# A minibinder against a clostridial helix-turn-helix protein

The starting design is an 87-residue minibinder with four helices. It rests mainly its first helix and a long loop against the target, a helix-turn-helix domain-containing protein from Clostridia.

Target sequence: MYDDKAKIRDELIMTLTAELPVMRARLGMSQEVMASAIGVSRQTYSAIETRTKKMSWTMFMALIAVLDMNEATSVMLDQIPDFIQTIRQLTEKK

Starting design: SAERRAFLKAGVVAAWYEFYKKRGKSFAKARRNVQIVLNLSDDEFARLKRIADEHFDFEDDPDFNEDDFADDAKLEEVLARIRRRNQ

In silico complex, binder last:
């Protein structure tokens, strides 16, 4: 089974995880509010930010969608080289 | 941009719907979760679902655990309050 997609997903997840505390702070959101925005418990969200639990791809997509809905963090996503383009390439049908 | 927002939202729809579909769970629950998280009307969801079906190649998410997600009723209550405050 060709596995390059899984490696790319893991790299995207690691990149977002590193930026989450800063992006959440830019929105003025507590961990509880951000957790609620993507439908997870506060405990799960805190574990994601502290890297004690791995972010799933479903959580990744939800977080990116939420962050892109706000202009301040949408701009921050644009500052990450090739980030959105890589998501598109990974997810779009041929 | 509006196009990018639609693309990313369709990706969320694809991820949730494919997960529930493959596990035999209710599509209504998957739809409700996505509509609450993304604040979508029925019409917006229908449009995004079509985009997801036509354009996304989503595979099973091995790291996804349904137990990580809050109860639907509690989640809906909290998100509705937050959305009203932010209007």
């Amino acid at each position: 089974m060709y596995d390059d997609k899984a490696k790319i997903r893991d790299e995207l997840i690691m990149t977002l995880t590193a930026e989450l505390p800063v992006m959440r702070a830019r929105l003025g959101m507590s961990q509880e509010v951000m957790a609620s925005a993507i439908g997870v418990s506060r405990q799960t969200y805190s574990a994601i930010e502290t890297r004690t639990k791995k972010m799933s791809w479903t959580m990744f997509m939800a977080l990116i969608a939420v962050l892109d809905m706000n202009e301040a963090t949408s701009v921050m996503l644009d500052q990450i080289p090739d980030f959105i383009q890589t998501i598109r390439q990974l997810t779009e049908k041929k | 941009s509006a196009e990018r927002r639609a693309f990313l939202k369709a990706g969320v729809v694809a991820a949730w719907y494919e997960f529930y579909k493959k596990r035999g769970k209710s599509f209504a629950k998957a739809r409700r979760n996505v509509q609450i998280v993304l604040n979508l009307s029925d019409d917006e969801f229908a449009r995004l679902k079509r985009i997801a079906d036509e354009h996304f190649d989503f595979e099973d998410d091995p790291d996804f655990n349904e137990d990580d997600f809050a109860d639907d009723a509690k989640l809906e209550e909290v998100l509705a309050r937050i959305r009203r405050r932010n209007q």

In binder helix 1, Arg4 forms salt bridges with target Asp68 and Asp78, while Leu8 lies against target Ile64, Ala65 and Asp68. The binder's loop hydrogen-bonds to target Gly39, Ser41, Trp57 and Thr58. All structures and changes in binding described here are predictions, not measurements. Mutations are always in the binder, each made on the best design so far.

## Trial 1

Changing valine 12 to serine is predicted to be tolerated, with no clear gain, so the starting design stays. Val12 rests on target Met61, whereas the smaller serine only grazes that surface. New contacts elsewhere, including binder Trp16 against target Gly39, may compensate.

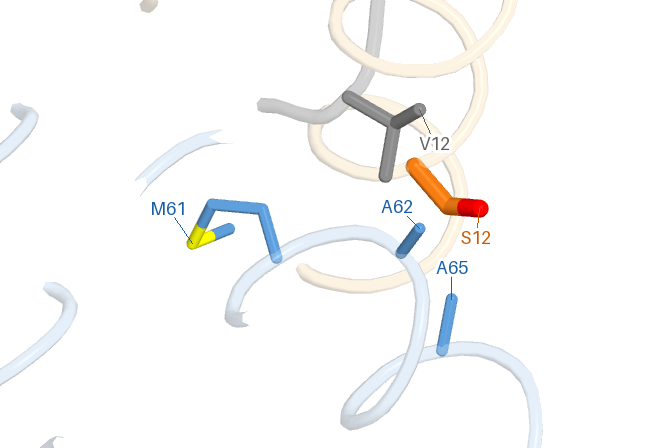
Valine 12 (old side chain, gray) to serine (new, orange) is shown beside target Met61, Ala62 and Ala65 (blue). Here and below, any dashes link polar atoms that lie close in one sampled model; the text follows the consensus of the predictions, so the two can differ.

## Trial 2

Aspartate 61 to histidine ranks worse and is dropped. The aspartate hydrogen-bonds to the backbone of target Trp57 and Thr58 and to the Thr58 side chain. Histidine keeps no lasting contact, probably because its ring cannot reproduce the bonding geometry of a compact carboxylate.

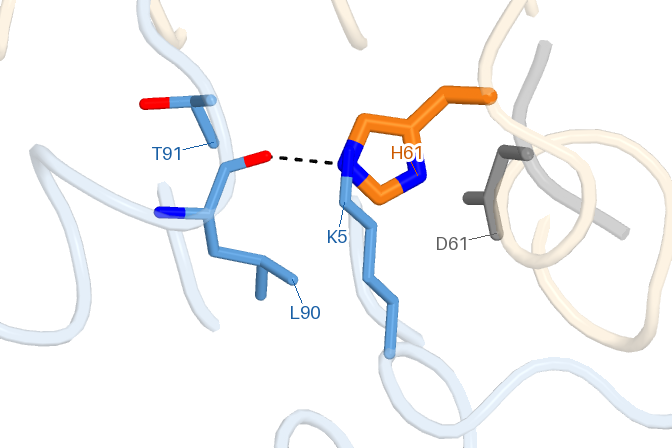
Aspartate 61 to histidine appears near target Lys5, Leu90 and Thr91, with the old binder overlaid on the new pose.

## Trial 3

Lysine 74 to glutamate is predicted to be advantageous and is carried forward. Neither residue steadily touches the target. Binder Arg5 gains a contact with target Met69, but the contacts offer no direct explanation for the benefit of this charge reversal in helix 4.

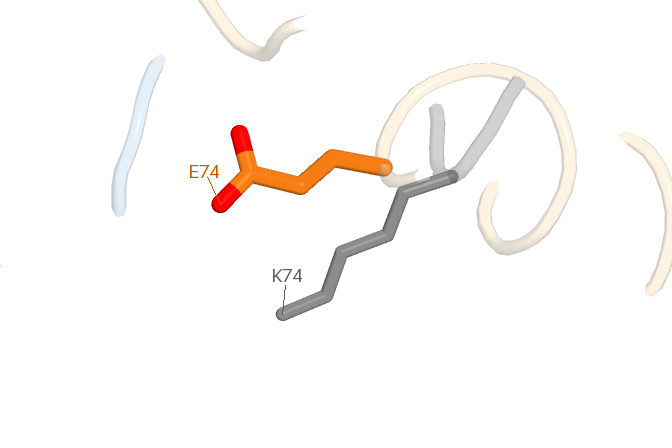
Lysine 74 to glutamate is shown, with no target residue close enough to draw.

## Trial 4

Asparagine 65 to aspartate has a negative predicted effect and is not kept. This loop position, previously free of the target, gains a salt bridge with target Lys53, while binder Arg5 loses target Met69. An added charge pair does not guarantee a better design.

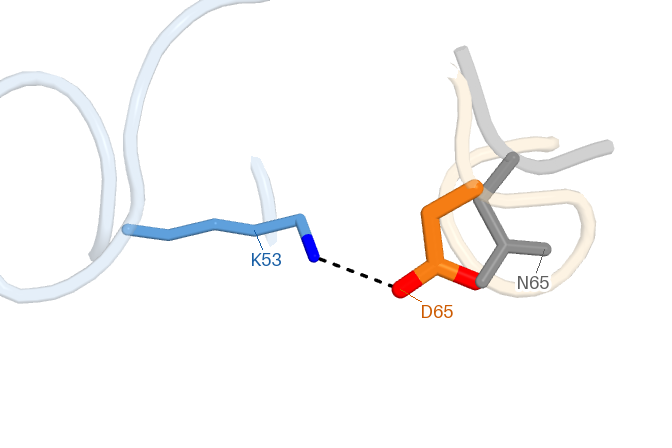
Asparagine 65 to aspartate is shown beside target Lys53.

## Trial 5

Tryptophan 16 to isoleucine, with asparagine 65 to aspartate, ranks far worse and is discarded. Asp65 again pairs with target Lys53, but Ile16 loses the tryptophan's contact with target Thr58. The setback exceeds that of Asp65 alone, suggesting that the large ring matters in helix 1.

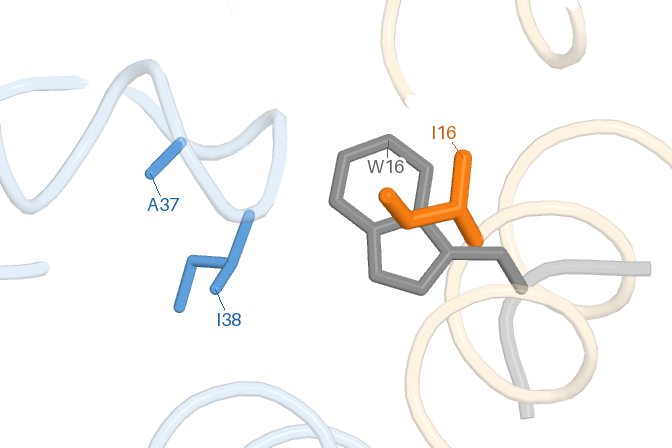
Tryptophan 16 to isoleucine appears near target Ala37 and Ile38, with the old binder overlaid on the new pose.

## Trial 6

With arginine 4 to lysine and leucine 75 to phenylalanine, the design is expected to be a much weaker binder, and neither is kept. Arg4 had bridged two target aspartates, and Leu75 had touched target Gly39. The variant cannot be placed reliably, so its contacts are unknown.

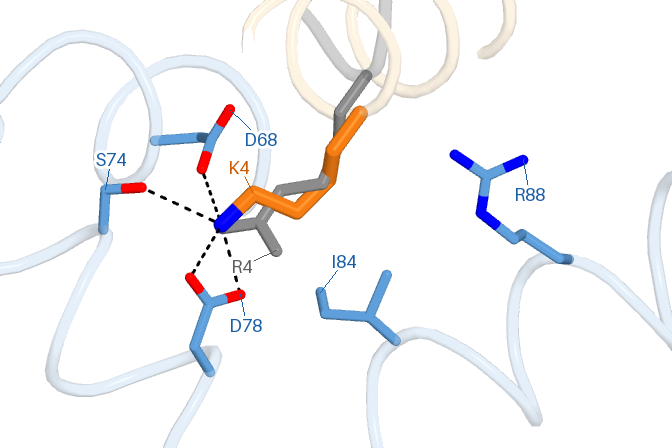
Arginine 4 to lysine is shown with target Asp68, Ser74, Asp78 and Ile84.

## Trial 7

Arginine 4 to lysine alone is predicted to be severely damaging, so arginine stays. Lysine only brushes target Asp78, losing both salt bridges, the hydrogen bonds to target Ser74 and the contact with target Ile84. Positive charge seems insufficient: arginine's broad guanidinium group can engage several partners at once.

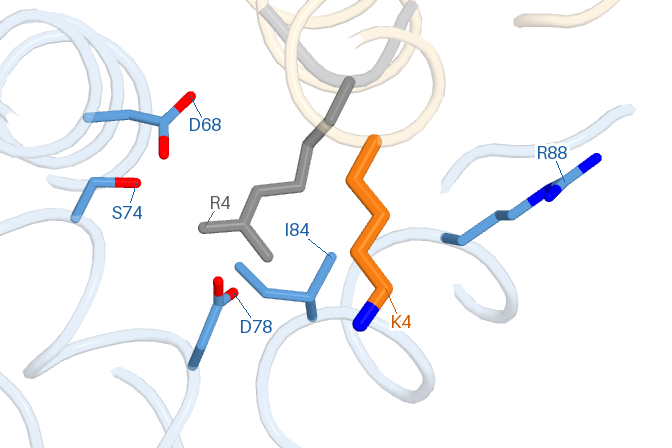
Arginine 4 to lysine appears among target Asp68, Ser74, Asp78 and Ile84.

## Trial 8

Valine 37 to tryptophan, with phenylalanine 64 to histidine, is inferior by the score and is set aside. In helix 2, position 37 trades target Ile38 for Ala37. In the loop, histidine only skims target Thr58, where phenylalanine had rested. Either change could be responsible.

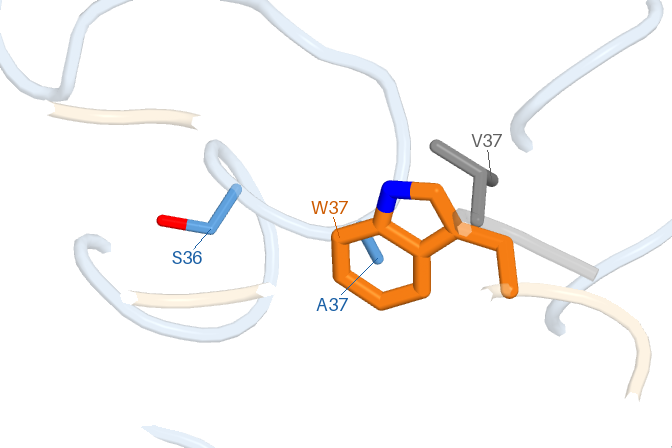
Valine 37 to tryptophan appears near target Ser36 and Ala37, with the old binder overlaid on the new pose.

## Trial 9

Valine 12 to serine, with asparagine 33 to histidine, ranks far better and becomes the best design so far. Serine gives up close contact with target Met61 and Ala62, and position 33 has no steady target partner before or after. Binder Ala15 now reaches target Ala62, and binder Trp16 moves from target Thr58 to Ile38 and Gly39.

Helix 1 may be settling into a better position. Ser12 alone was neutral in the starting design, so His33 or the combination probably matters, though the contacts do not show how.

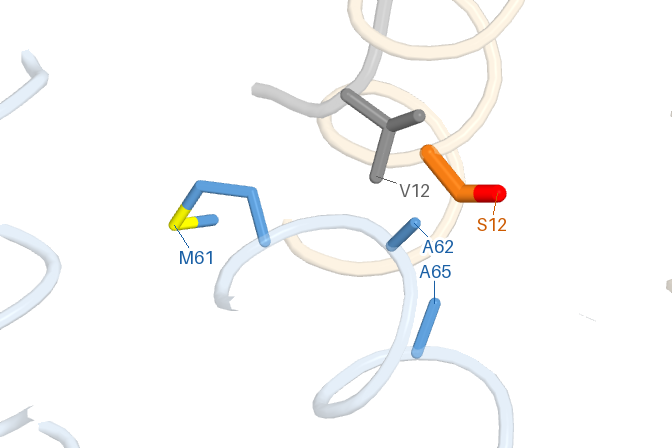
Valine 12 to serine is shown facing target Met61, Ala62 and Ala65.

## Trial 10

Leucine 8 to phenylalanine, with phenylalanine 19 to glutamine, has a strongly negative predicted effect and is dropped. Phe8 adds target Ala65, Ile84 and Ile87 to leucine's contacts. Further along helix 1, Gln19 keeps target Thr58 but loses Ala62. Losing that nonpolar contact may outweigh the additions.

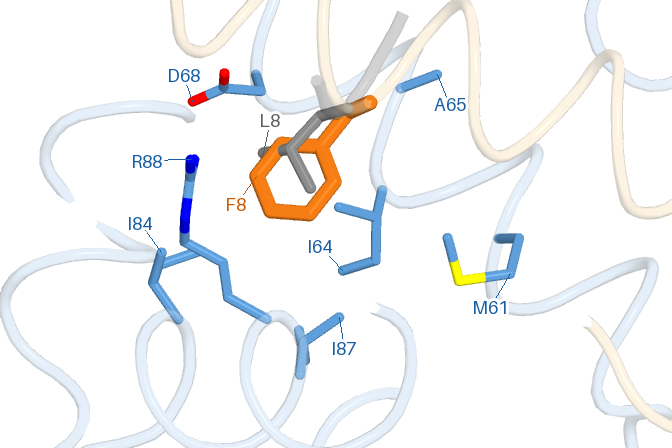
Leucine 8 to phenylalanine appears among target Ile64, Ala65, Ile84 and Ile87.

## Trial 11

Leucine 75 to asparagine ranks about the same and is not adopted. Leucine leans on target Ser36, while asparagine hardly reaches target Gly39. This helix 4 contact appears to contribute little.

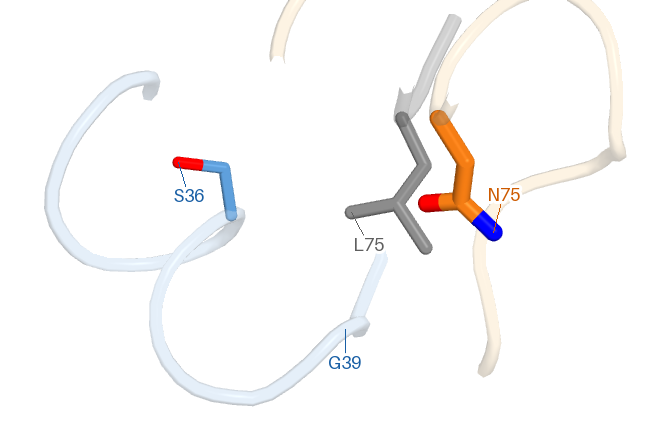
Leucine 75 to asparagine is shown beside target Ser36 and Gly39.

## Trial 12

Glutamate 3 to aspartate, with serine 12 to aspartate, is predicted to be highly damaging, and both are discarded. The shorter Asp3 loses the salt bridge to target Arg88. Asp12 presses a charge against nonpolar target Ala62 and Ala65, which serine only grazed. Both are plausible costs.

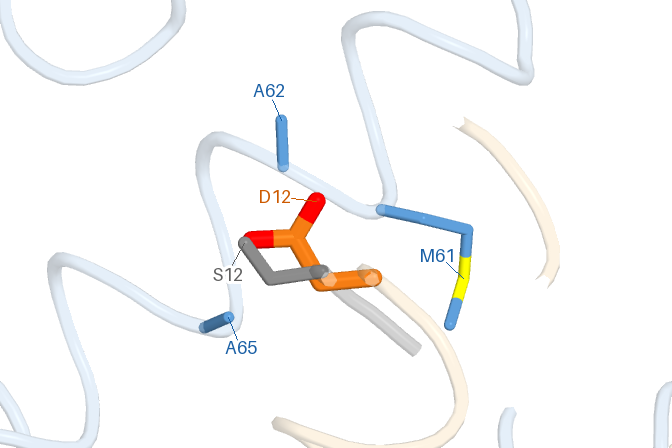
Serine 12 to aspartate is shown with target Met61, Ala62 and Ala65.

## Trial 13

The leucine 8 to lysine variant is expected to be a far weaker binder and is rejected. Leucine sits against target Ile64 and Asp68, but the variant has no reliable placement. This largely hydrophobic patch probably cannot accommodate a buried charge.

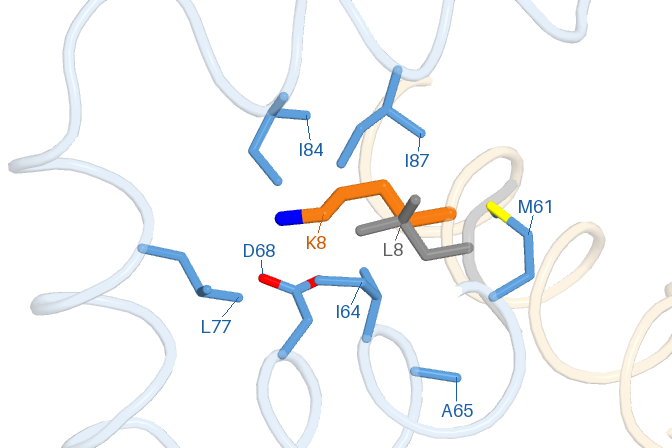
Leucine 8 to lysine, overlaid on the earlier design's pose, appears among target Ile64, Asp68, Leu77 and Ile84.

## Trial 14

Histidine 55 to tyrosine has a neutral predicted effect, so histidine stays. Both rings, in helix 3, only skim target Thr91, Glu92 and Lys93, which may explain why the exchange matters little.

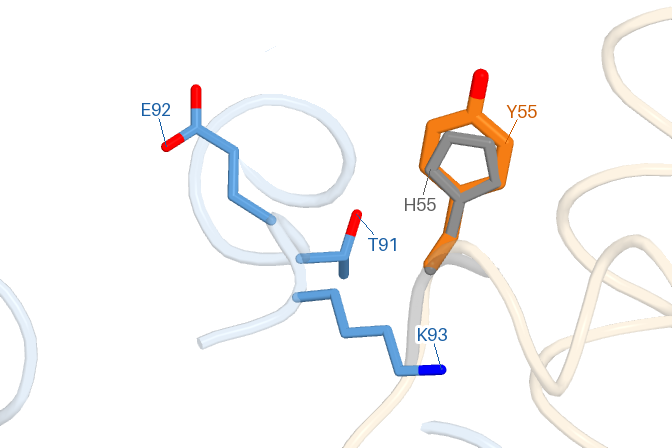
Histidine 55 to tyrosine is shown near target Thr91, Glu92 and Lys93.

## Trial 15

Leucine 8 to isoleucine, with phenylalanine 69 to lysine, is far inferior by the score and is dropped. Ile8 keeps target Ile64 but loses target Asp68, and binder Ala15 leaves target Thr58 and Ala62. Loop position 69 stays marginal to the interface. Isoleucine's branching near the backbone may unseat helix 1, although Lys69 could also contribute.

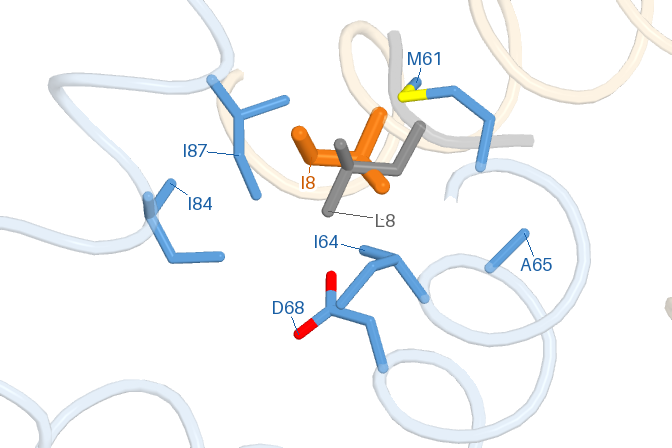
Leucine 8 to isoleucine appears beside target Ile64, Ala65 and Asp68.

## Trial 16

Glutamate 18 to lysine is predicted to be tolerated, leaving the best design so far unchanged. Either side chain rests on target Thr58, suggesting that this helix 1 contact depends little on charge.

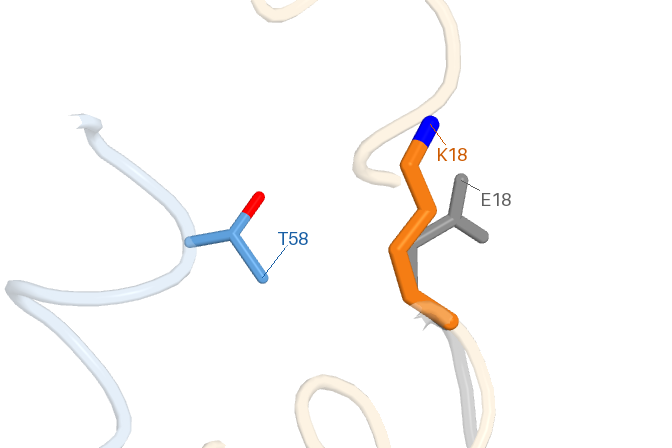
Glutamate 18 to lysine is shown beside target Thr58.

## Trial 17

Phenylalanine 58 to alanine ranks far worse and is discarded. From the binder's loop, the ring covers target Trp57, Thr58 and Met61, none of which alanine holds. Binder Glu18 and Phe19 also lose target Thr58, so the ring probably supports neighboring contacts as well as burying nonpolar surface.

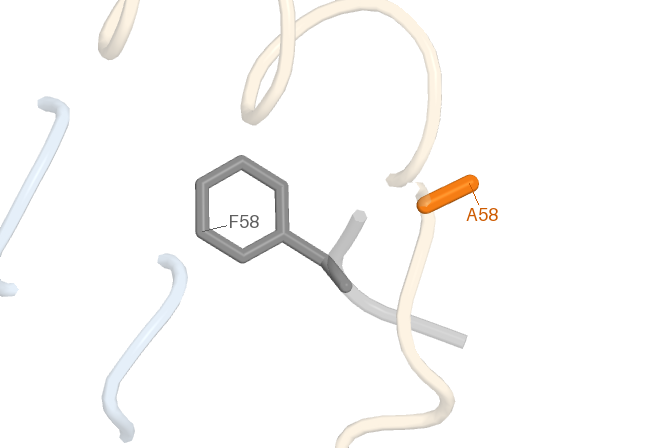
Phenylalanine 58 to alanine is shown with the old binder overlaid on the new pose and no target residue close enough to draw.

## Trial 18

Alanine 15 to asparagine, with glutamate 54 to glycine, is predicted to be very damaging and is not kept. Asn15 gains a hydrogen bond to the backbone of target Thr58 but loses target Ala62, and binder Phe19 loses both residues. Position 54 still only brushes target Lys93. Asparagine may crowd the interface, or glycine may loosen helix 3.

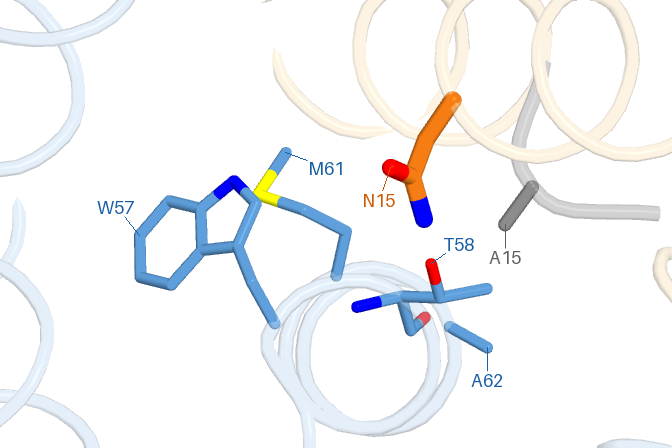
Alanine 15 to asparagine appears among target Trp57, Thr58, Met61 and Ala62.

## Trial 19

Leucine 8 to phenylalanine, with asparagine 65 to aspartate, is superior by the score, and both are kept. Phe8 retains target Ile64 and Asp68 and adds target Met61, Ala65, Ile84, Ile87 and Arg88. Asp65 turns a glancing contact with target Lys53 into a salt bridge.

Because Asp65 alone ranked worse in an earlier design, fuller packing by Phe8 is a plausible source of the gain, which would point to Gln19 as the problem in trial 10. Phe8 is never tested alone, however.

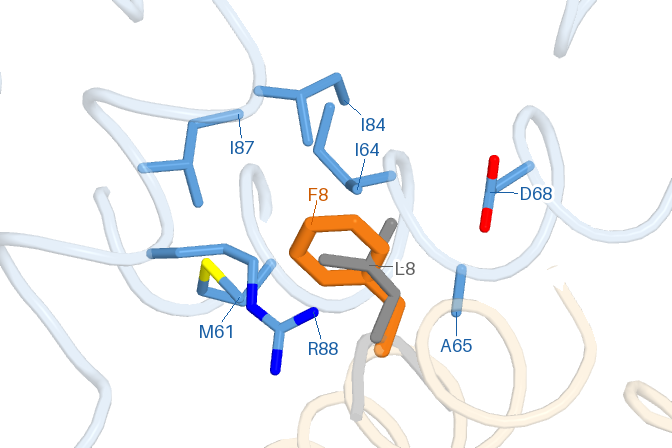
Leucine 8 to phenylalanine is shown among target Met61, Ile64, Ile84, Ile87 and Arg88.

## The final design

The overall best design comes from trial 19 and ranks far better than the start, with a confidently predicted interface. It carries five mutations: leucine 8 to phenylalanine, valine 12 to serine, asparagine 33 to histidine, asparagine 65 to aspartate and lysine 74 to glutamate.

Final sequence: SAERRAFFKAGSVAAWYEFYKKRGKSFAKARRHVQIVLNLSDDEFARLKRIADEHFDFEDDPDFDEDDFADDAELEEVLARIRRRNQ

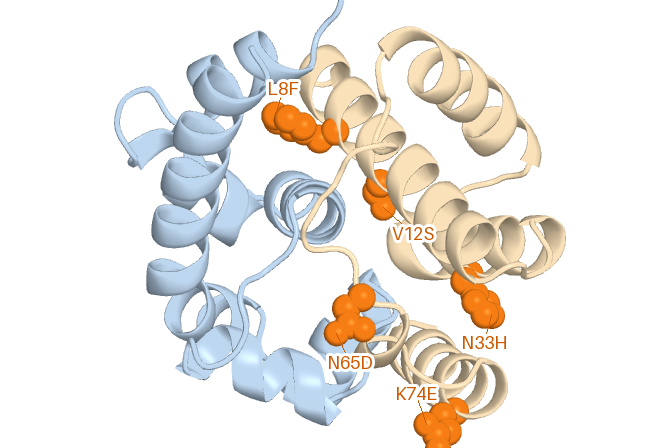
The final complex shows the target in pale blue, the binder in pale orange and the mutated side chains as orange spheres.

## What this target wants from a binder

In binder helix 1, the predictions favor arginine at position 4 to engage target Asp68, Ser74 and Asp78, and leucine or phenylalanine at position 8 for the hydrophobic patch around target Ile64. In the loop, they favor Phe58 for nonpolar coverage and Asp61 for hydrogen bonds, both directed at target Trp57 and Thr58.

Paired mutations suggest, less firmly, keeping binder positions 12 and 15 small and uncharged, positions 16 and 19 large and aromatic, and His33 alongside Ser12. Binder Glu74 is favored without a steady target contact, while positions 18, 55 and 75 show some freedom.

The predictions argue against lysine at binder position 4 or 8, removing the ring at 58, or placing histidine at 61. They also caution against gaining a salt bridge or hydrogen bond at the expense of existing packing.